Nanobody variants against a bacterial antibiotic biosynthesis monooxygenase

How can a binder cover exposed hydrophobic side chains when charged residues lie all around them? This largely helical site on a bacterial antibiotic biosynthesis monooxygenase poses that problem: burying nonpolar surface is favorable, but taking water away from a charge is costly unless a partner replaces it.

Target sequence: MISVVATITAREGGLPELLEHINDNLPSVRAEHGCIEYLPMVDAESGMAAQVNDSNVVIMLEKWETMEALHDHAIAPHMLDYREKVKDIVQSVSLKVLEPA

Starting nanobody: QVQLVESGGGLVQPGGSLRLSCVASGFSLSSPSIWHSGWFRQAPGKEREGLSLIATTGGGRTSYSDSVKGRFTISRDNAKNTVYLQMNSLKPEDTAVYYCVAALDYSESVDSYWGQGTQVTVSS

In silico complex, binder last:
Amino acid sequence: MISVVATITAREGGLPELLEHINDNLPSVRAEHGCIEYLPMVDAESGMAAQVNDSNVVIMLEKWETMEALHDHAIAPHMLDYREKVKDIVQSVSLKVLEPA
Amino acid sequence: QVQLVESGGGLVQPGGSLRLSCVASGFSLSSPSIWHSGWFRQAPGKEREGLSLIATTGGGRTSYSDSVKGRFTISRDNAKNTVYLQMNSLKPEDTAVYYCVAALDYSESVDSYWGQGTQVTVSS
């Protein structure tokens, strides 16, 4: 099992539009062979002073059965289409690929 | 300087075949910094559409959109620094400008090199 944390930073004011494209793509990603979880996440209102907040960031929490499934996701045609639609919205992506300790 | 140059486009009758080539210069298609390379197209009045990708690693795994699966074949020749698209059973719907792409980053990023395109026209 492979977990991914993708931190996607949108341009200022772009997060609502980015989320719209991410949500439109969810059925296609979740239908991919080996996709266990694919969840767009934003800051919750926790009241904890230690919480780090960034209103232009969405975190993708992902789980894939194998490294091969993750590589297939990277080259999936719906991901190609998604990247084209968000190219002017996304400023950066930070990626962590993780396995159980 | 970094460049991708497409060739092999042209006019063909329905049911025909074409082979597109994309030569990279200024960088290697097999570099670890290139995650995948492949082909998009854009028809008049339509959005650009992803067609096929080939991974740099993992034994050259390939993917195809449903619109071209079974008719198009992507391949790569690392010695020639070239990616190919063999297009068979062409239809009028395949008429478009075809673009080569080499992606620098994982799927959530759009940082990529693009060619200038080659026209494919399928007309009876």

All structures and outcomes here are computed predictions, untested by experiment. Residues are numbered sequentially along each chain, not by an antibody scheme. Each design mutates the incumbent, meaning the best binder so far, and is compared with it.

Problem 1. What happens to binding when the binder carries Tyr106 to Ile, in CDR3? Solution. Predicted binding deteriorates. Tyr106 rests against the target's Ala74 and Leu95, whereas the Ile design has no reliable pose. A compact, branched side chain may be a poor substitute for a broad ring, so Tyr stays.

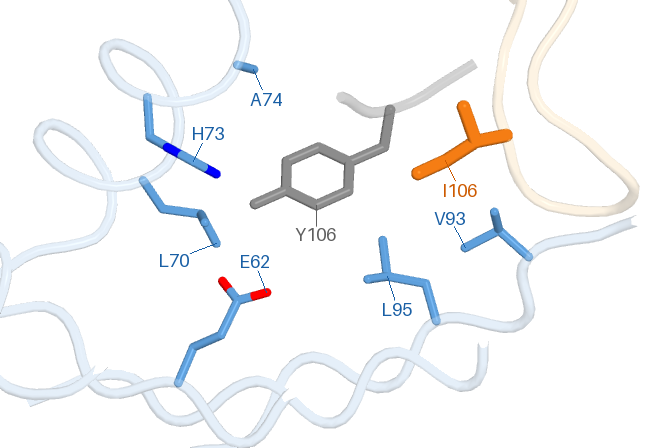
Tyr106 to Ile, overlaid on the earlier pose near target Ala74 and Leu95, with the old side chain gray, the new one orange and target residues blue. Dashes in these pictures mark polar contacts in a single prediction; the text counts only contacts that most of the models share.

Problem 2. Would mutating Leu53 to Asp, in CDR2, improve on the incumbent? Solution. No, a setback is predicted. Leu53 lies against the target's Ile75 and Leu80, and with Asp the binder cannot be placed confidently. Burying a carboxylate against these hydrocarbon side chains is probably too costly.

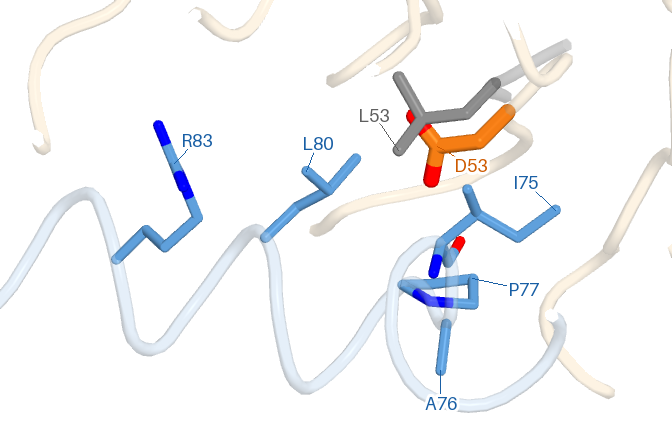
Leu53 to Asp, beside target Ile75, Pro77 and Leu80.

Problem 3. Does the Tyr106 to Trp design hold the target more tightly? Solution. Seemingly not; its modelled grip stays similar, and Tyr is kept. The pose shifts, with Trp giving up target Ala74 and Leu95 and only grazing Arg83. Meanwhile, binder Arg61 gains packing against target His71 and Ile75, and binder Leu104 gains a backbone hydrogen bond with target Arg83. Gains and losses may roughly cancel.

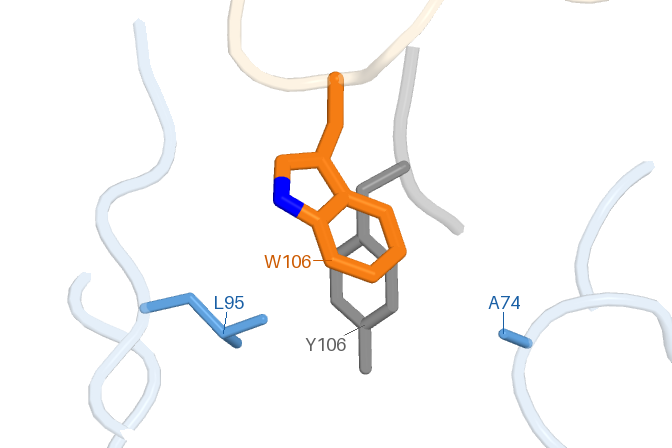
Tyr106 to Trp, with the old binder overlaid on the new pose near target Ala74 and Leu95.

Problem 4. How does binding respond to Tyr106 to Asp? Solution. It is expected to weaken. The ring that meets target Ala74 and Leu95 is gone, and no dependable pose emerges. A short, charged side chain seems ill suited to those nonpolar neighbors.

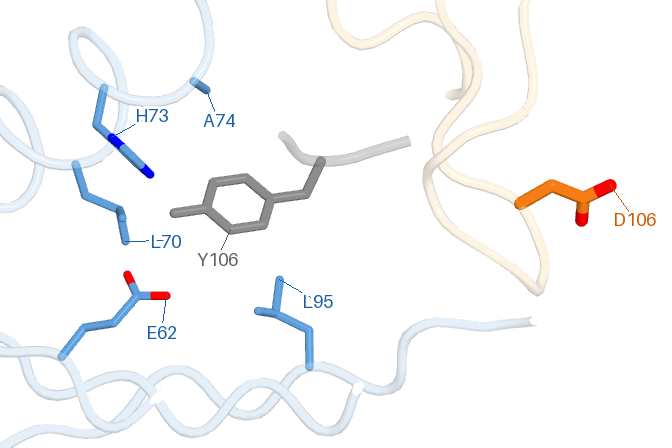
Tyr106 to Asp, overlaid on the earlier pose near target Glu62, Ala74 and Leu95.

Problem 5. Would swapping the incumbent for the Tyr106 to Leu design be an improvement? Solution. No, it is a computed setback. Leu could in principle suit target Ala74 and Leu95, yet the binder's placement becomes uncertain. With Ile also falling short and Trp holding level, this position appears to prefer a large aromatic ring over hydrophobicity alone.

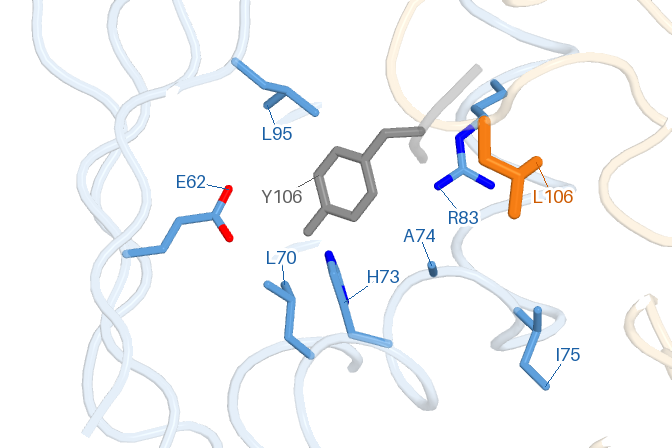
Tyr106 to Leu, near target Leu70, Ala74 and Leu95.

Problem 6. Does Thr62 to Asn, in CDR2, tighten the binder's hold? Solution. Seemingly not; its predicted grip loosens. Thr62 only brushes target Ile75, so the contacts do not explain why the Asn design lacks a convincing pose. Threonine's branched side chain may help maintain the local backbone shape.

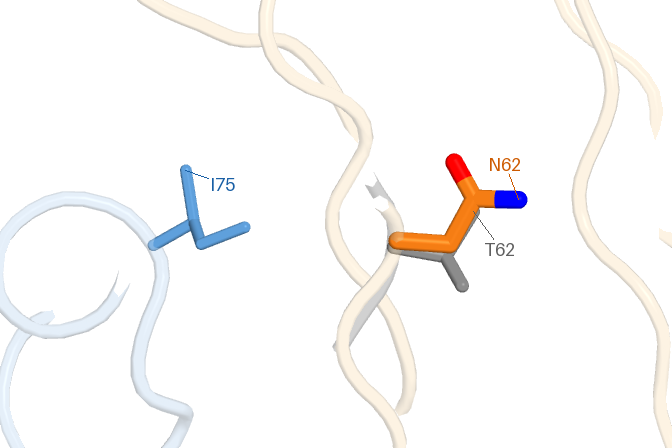
Thr62 to Asn, near target Ile75.

Problem 7. What happens to binding with Arg61 to Met, in CDR2? Solution. It is predicted to deteriorate. Arg61 packs against target Glu68 and forms salt bridges with both Glu68 and Asp72. Met is long and flexible but uncharged, and it yields no trustworthy pose, which suggests that charge pairing matters here.

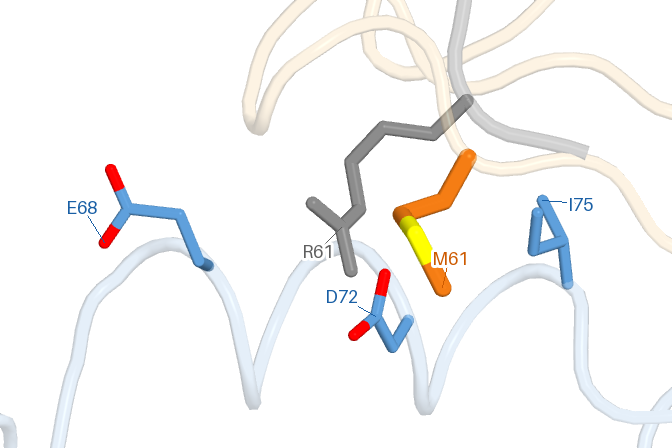
Arg61 to Met, with target Glu68, Asp72 and Ile75.

Problem 8. Would His36 to Ala, in CDR1, improve on the incumbent? Solution. Yes, a large improvement is predicted, and this design becomes the incumbent. His36 presses against target Ile75, which Ala scarcely reaches. The pose shifts, bringing binder Arg61 against target His71 and Ile75, and binder Val101 against target Leu80. Removing a bulky, polar ring plausibly lets the surrounding surfaces fit better: a residue can make a contact and still be in the way.

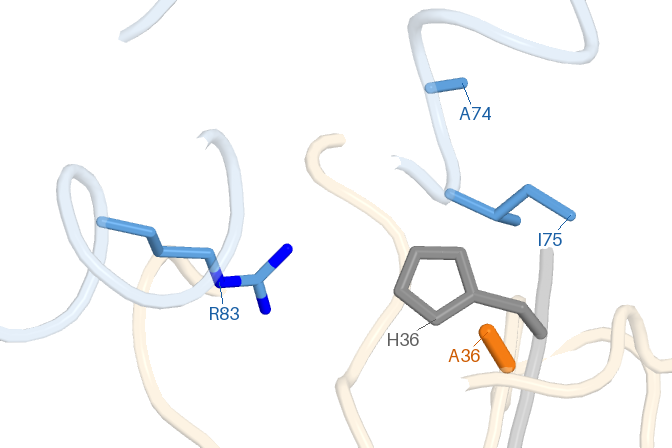
His36 to Ala, with target Ala74, Ile75 and Arg83.

Problem 9. Does the binder hold on more tightly with Trp35 to Tyr, in CDR1? Solution. Seemingly yes; predicted binding improves, and Tyr35 is carried forward. Trp contacts target Ala74 and Ile75, while Tyr retains only the packing against Ile75. No new contact accounts for the gain, though the smaller ring may be easier to accommodate.

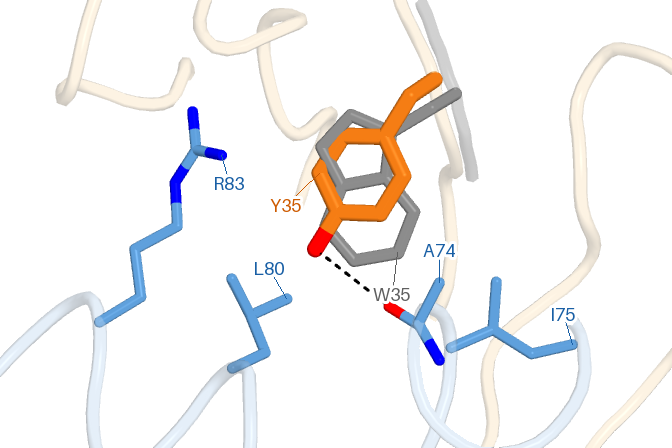
Trp35 to Tyr, with target Ala74, Ile75 and Leu80.

Problem 10. What does Ala55 to Phe, in CDR2, do to binding? Solution. Predicted binding deteriorates sharply. Ala55 lightly touches target Ile75, and the Phe design cannot be positioned with confidence. There is probably too little room for a phenyl ring, even beside a hydrophobic partner.

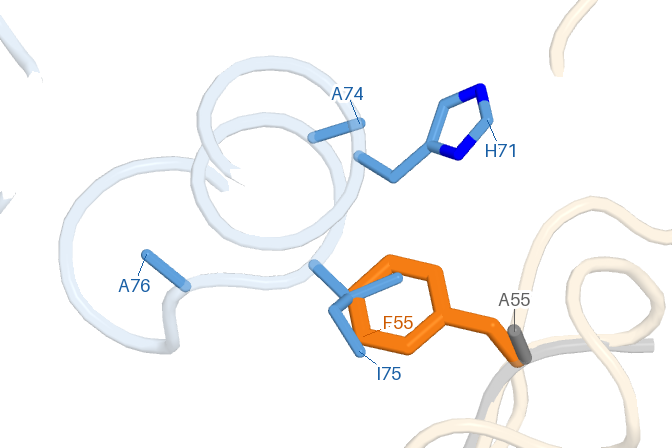
Ala55 to Phe, overlaid on the earlier pose near target His71, Ala74 and Ile75.

Problem 11. Would exchanging the incumbent for the Val110 to Glu design, altered in CDR3, help? Solution. No, the prediction is a setback. Val110 skims target Arg83, Lys87 and Val90 through Ser92. Glu finds no lasting contact, despite the positive charges nearby. Binder Tyr35 gains a hydrogen bond to target Arg83, and binder Asp111 no longer sits close to the like charge of target Glu84. However, binder Ser109 and Asp111 lose their backbone hydrogen bonds with that arginine, which likely outweighs both benefits.

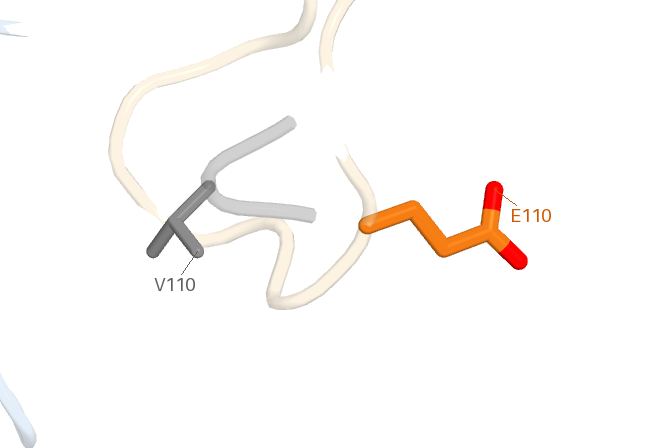
Val110 to Glu, with the old binder overlaid on the new pose and no target residue close enough to draw.

Problem 12. Does the Leu53 to Ile design grip the target more firmly? Solution. Seemingly yes; its modelled grip tightens, and Ile53 joins the incumbent. Both isomers sit against target Ile75 and Leu80. Elsewhere, binder Ser112 gains a hydrogen bond to target Arg83, while binder Tyr35 eases off target Ile75, and binder Val101 and Ala103 off target Leu80. Branching nearer the backbone may seat the binder more favorably, though the contacts alone do not settle this.

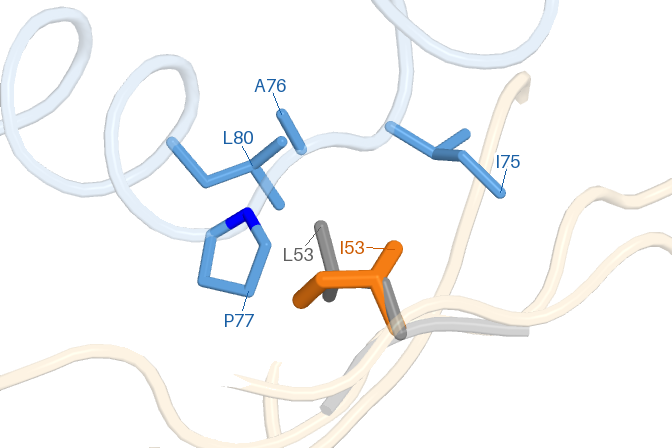
Leu53 to Ile, beside target Ile75, Pro77 and Leu80.

Problem 13. What happens to binding when Ala55 to Phe is made with Ile53 in place? Solution. It is again predicted to deteriorate greatly. Alanine's glancing contact with target Ile75 gives way to an uncertain pose. The nearby mutation apparently opens no extra space for the ring.

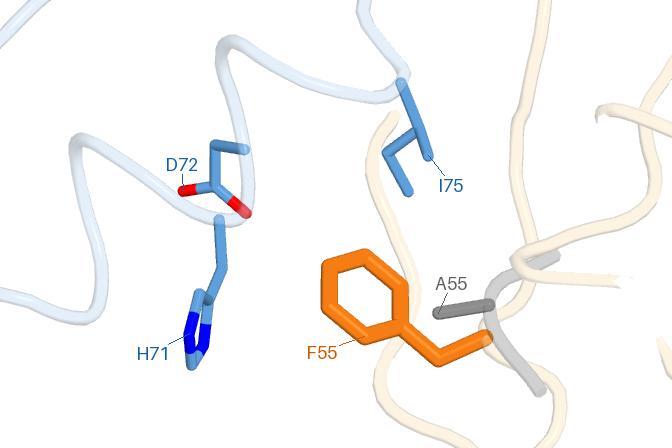
Ala55 to Phe, with target His71, Asp72 and Ile75.

Problem 14. Would Ala55 to Gly improve on the incumbent? Solution. No, a setback is expected, and Ala stays. Either residue only grazes target Ile75. Binder Tyr35 gains packing against target Ala74 and Ile75, and binder Val110 against target Lys87, but binder Ser112 loses its hydrogen bond to target Arg83. That loss, or glycine's extra flexibility, may be responsible.

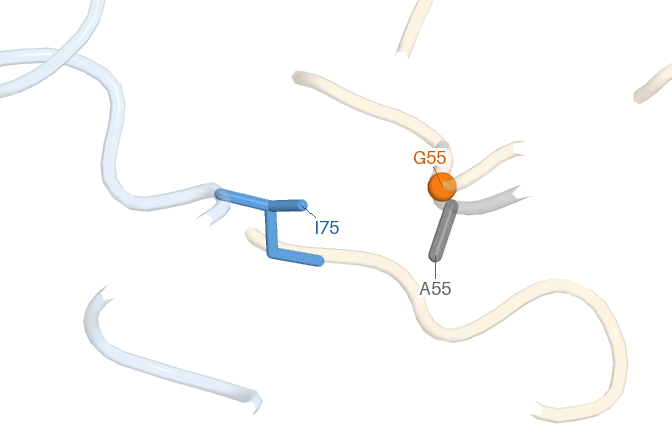
Ala55 to Gly, near target Ile75.

Problem 15. Does the Tyr35 to Lys design hold the target more tightly? Solution. Seemingly not; its computed grip loosens severely. Tyr35 now makes only light contact with target Ala74, Ile75, Leu80 and Arg83, yet Lys leaves no credible pose. The ring may fill space or support the binder's loops, and a positive charge near target Arg83 could add repulsion.

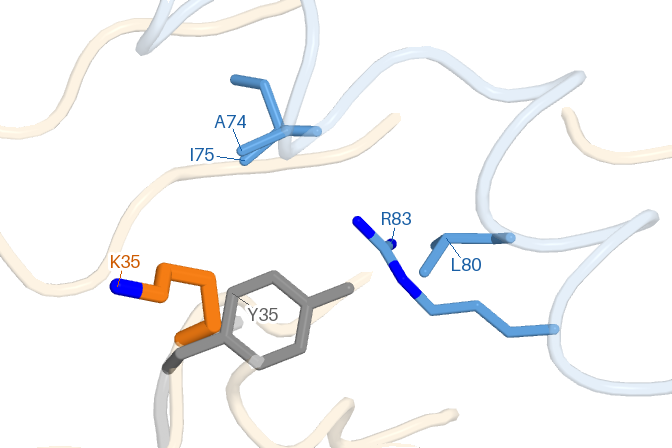
Tyr35 to Lys, with target Ile75, Leu80 and Arg83.

Problem 16. How does binding change with Leu104 to Asp, in CDR3? Solution. Predicted binding deteriorates sharply. The backbone hydrogen bond with target Arg83 survives. Binder Ser112 loses its bond to that arginine, while binder Tyr35 and Val110 gain packing against target Ala74 and Lys87, respectively. These changes hardly explain so large a drop; perhaps leucine's nonpolar side chain helps organize CDR3.

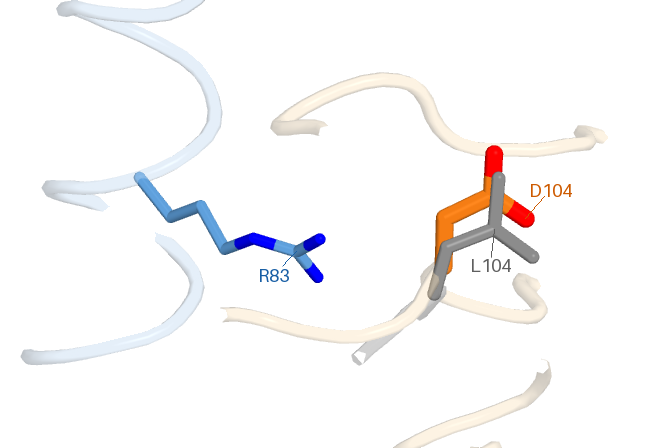
Leu104 to Asp, beside target Arg83.

The best design overall comes from Problem 12 and combines Trp35 to Tyr, His36 to Ala and Leu53 to Ile. It is predicted to be far better than the start, with a confidently modelled interface.

Final sequence: QVQLVESGGGLVQPGGSLRLSCVASGFSLSSPSIYASGWFRQAPGKEREGLSIIATTGGGRTSYSDSVKGRFTISRDNAKNTVYLQMNSLKPEDTAVYYCVAALDYSESVDSYWGQGTQVTVSS

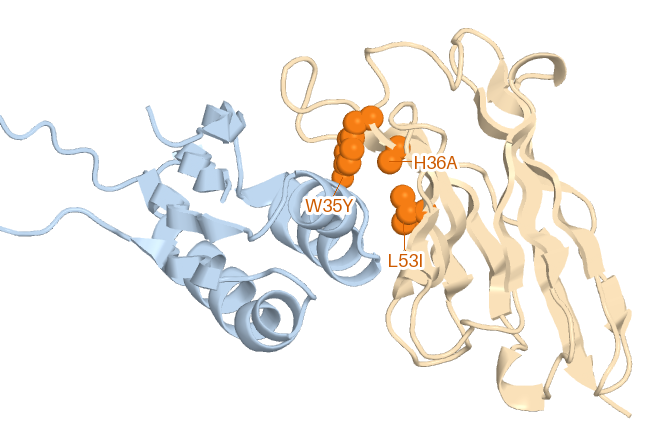
The whole final complex, with the target pale blue, the binder pale orange and side chains that differ from the start as orange spheres.

What does this target want from a binder? The predictions favor nonpolar cover for its Ile75 and Leu80, supplied by binder Ile53 and Phe40, with binder Ser63 hydrogen bonding to the target backbone at Ile75. They also favor partners for the surrounding charges. Binder Arg61 pairs with target Asp72, and CDR3 engages target Arg83 through Ser112 and backbone hydrogen bonds from Leu104, Ser109 and Asp111. The binder's framework residues Glu47, Gly50 and Trp114 meet target Lys85, Asp81 and Glu84, respectively, although no mutation tests them.

Elsewhere on the binder, the predictions favor small alanines at 36 and 55, aromatic rings at 35 and 106, and retaining Thr62, Leu104 and Val110. They disfavor neutralizing Arg61, placing either a bulky ring or glycine at 55, and introducing lysine at 35 or acidic side chains at 53, 104, 106 or 110, even where an opposite charge on the target looks within reach.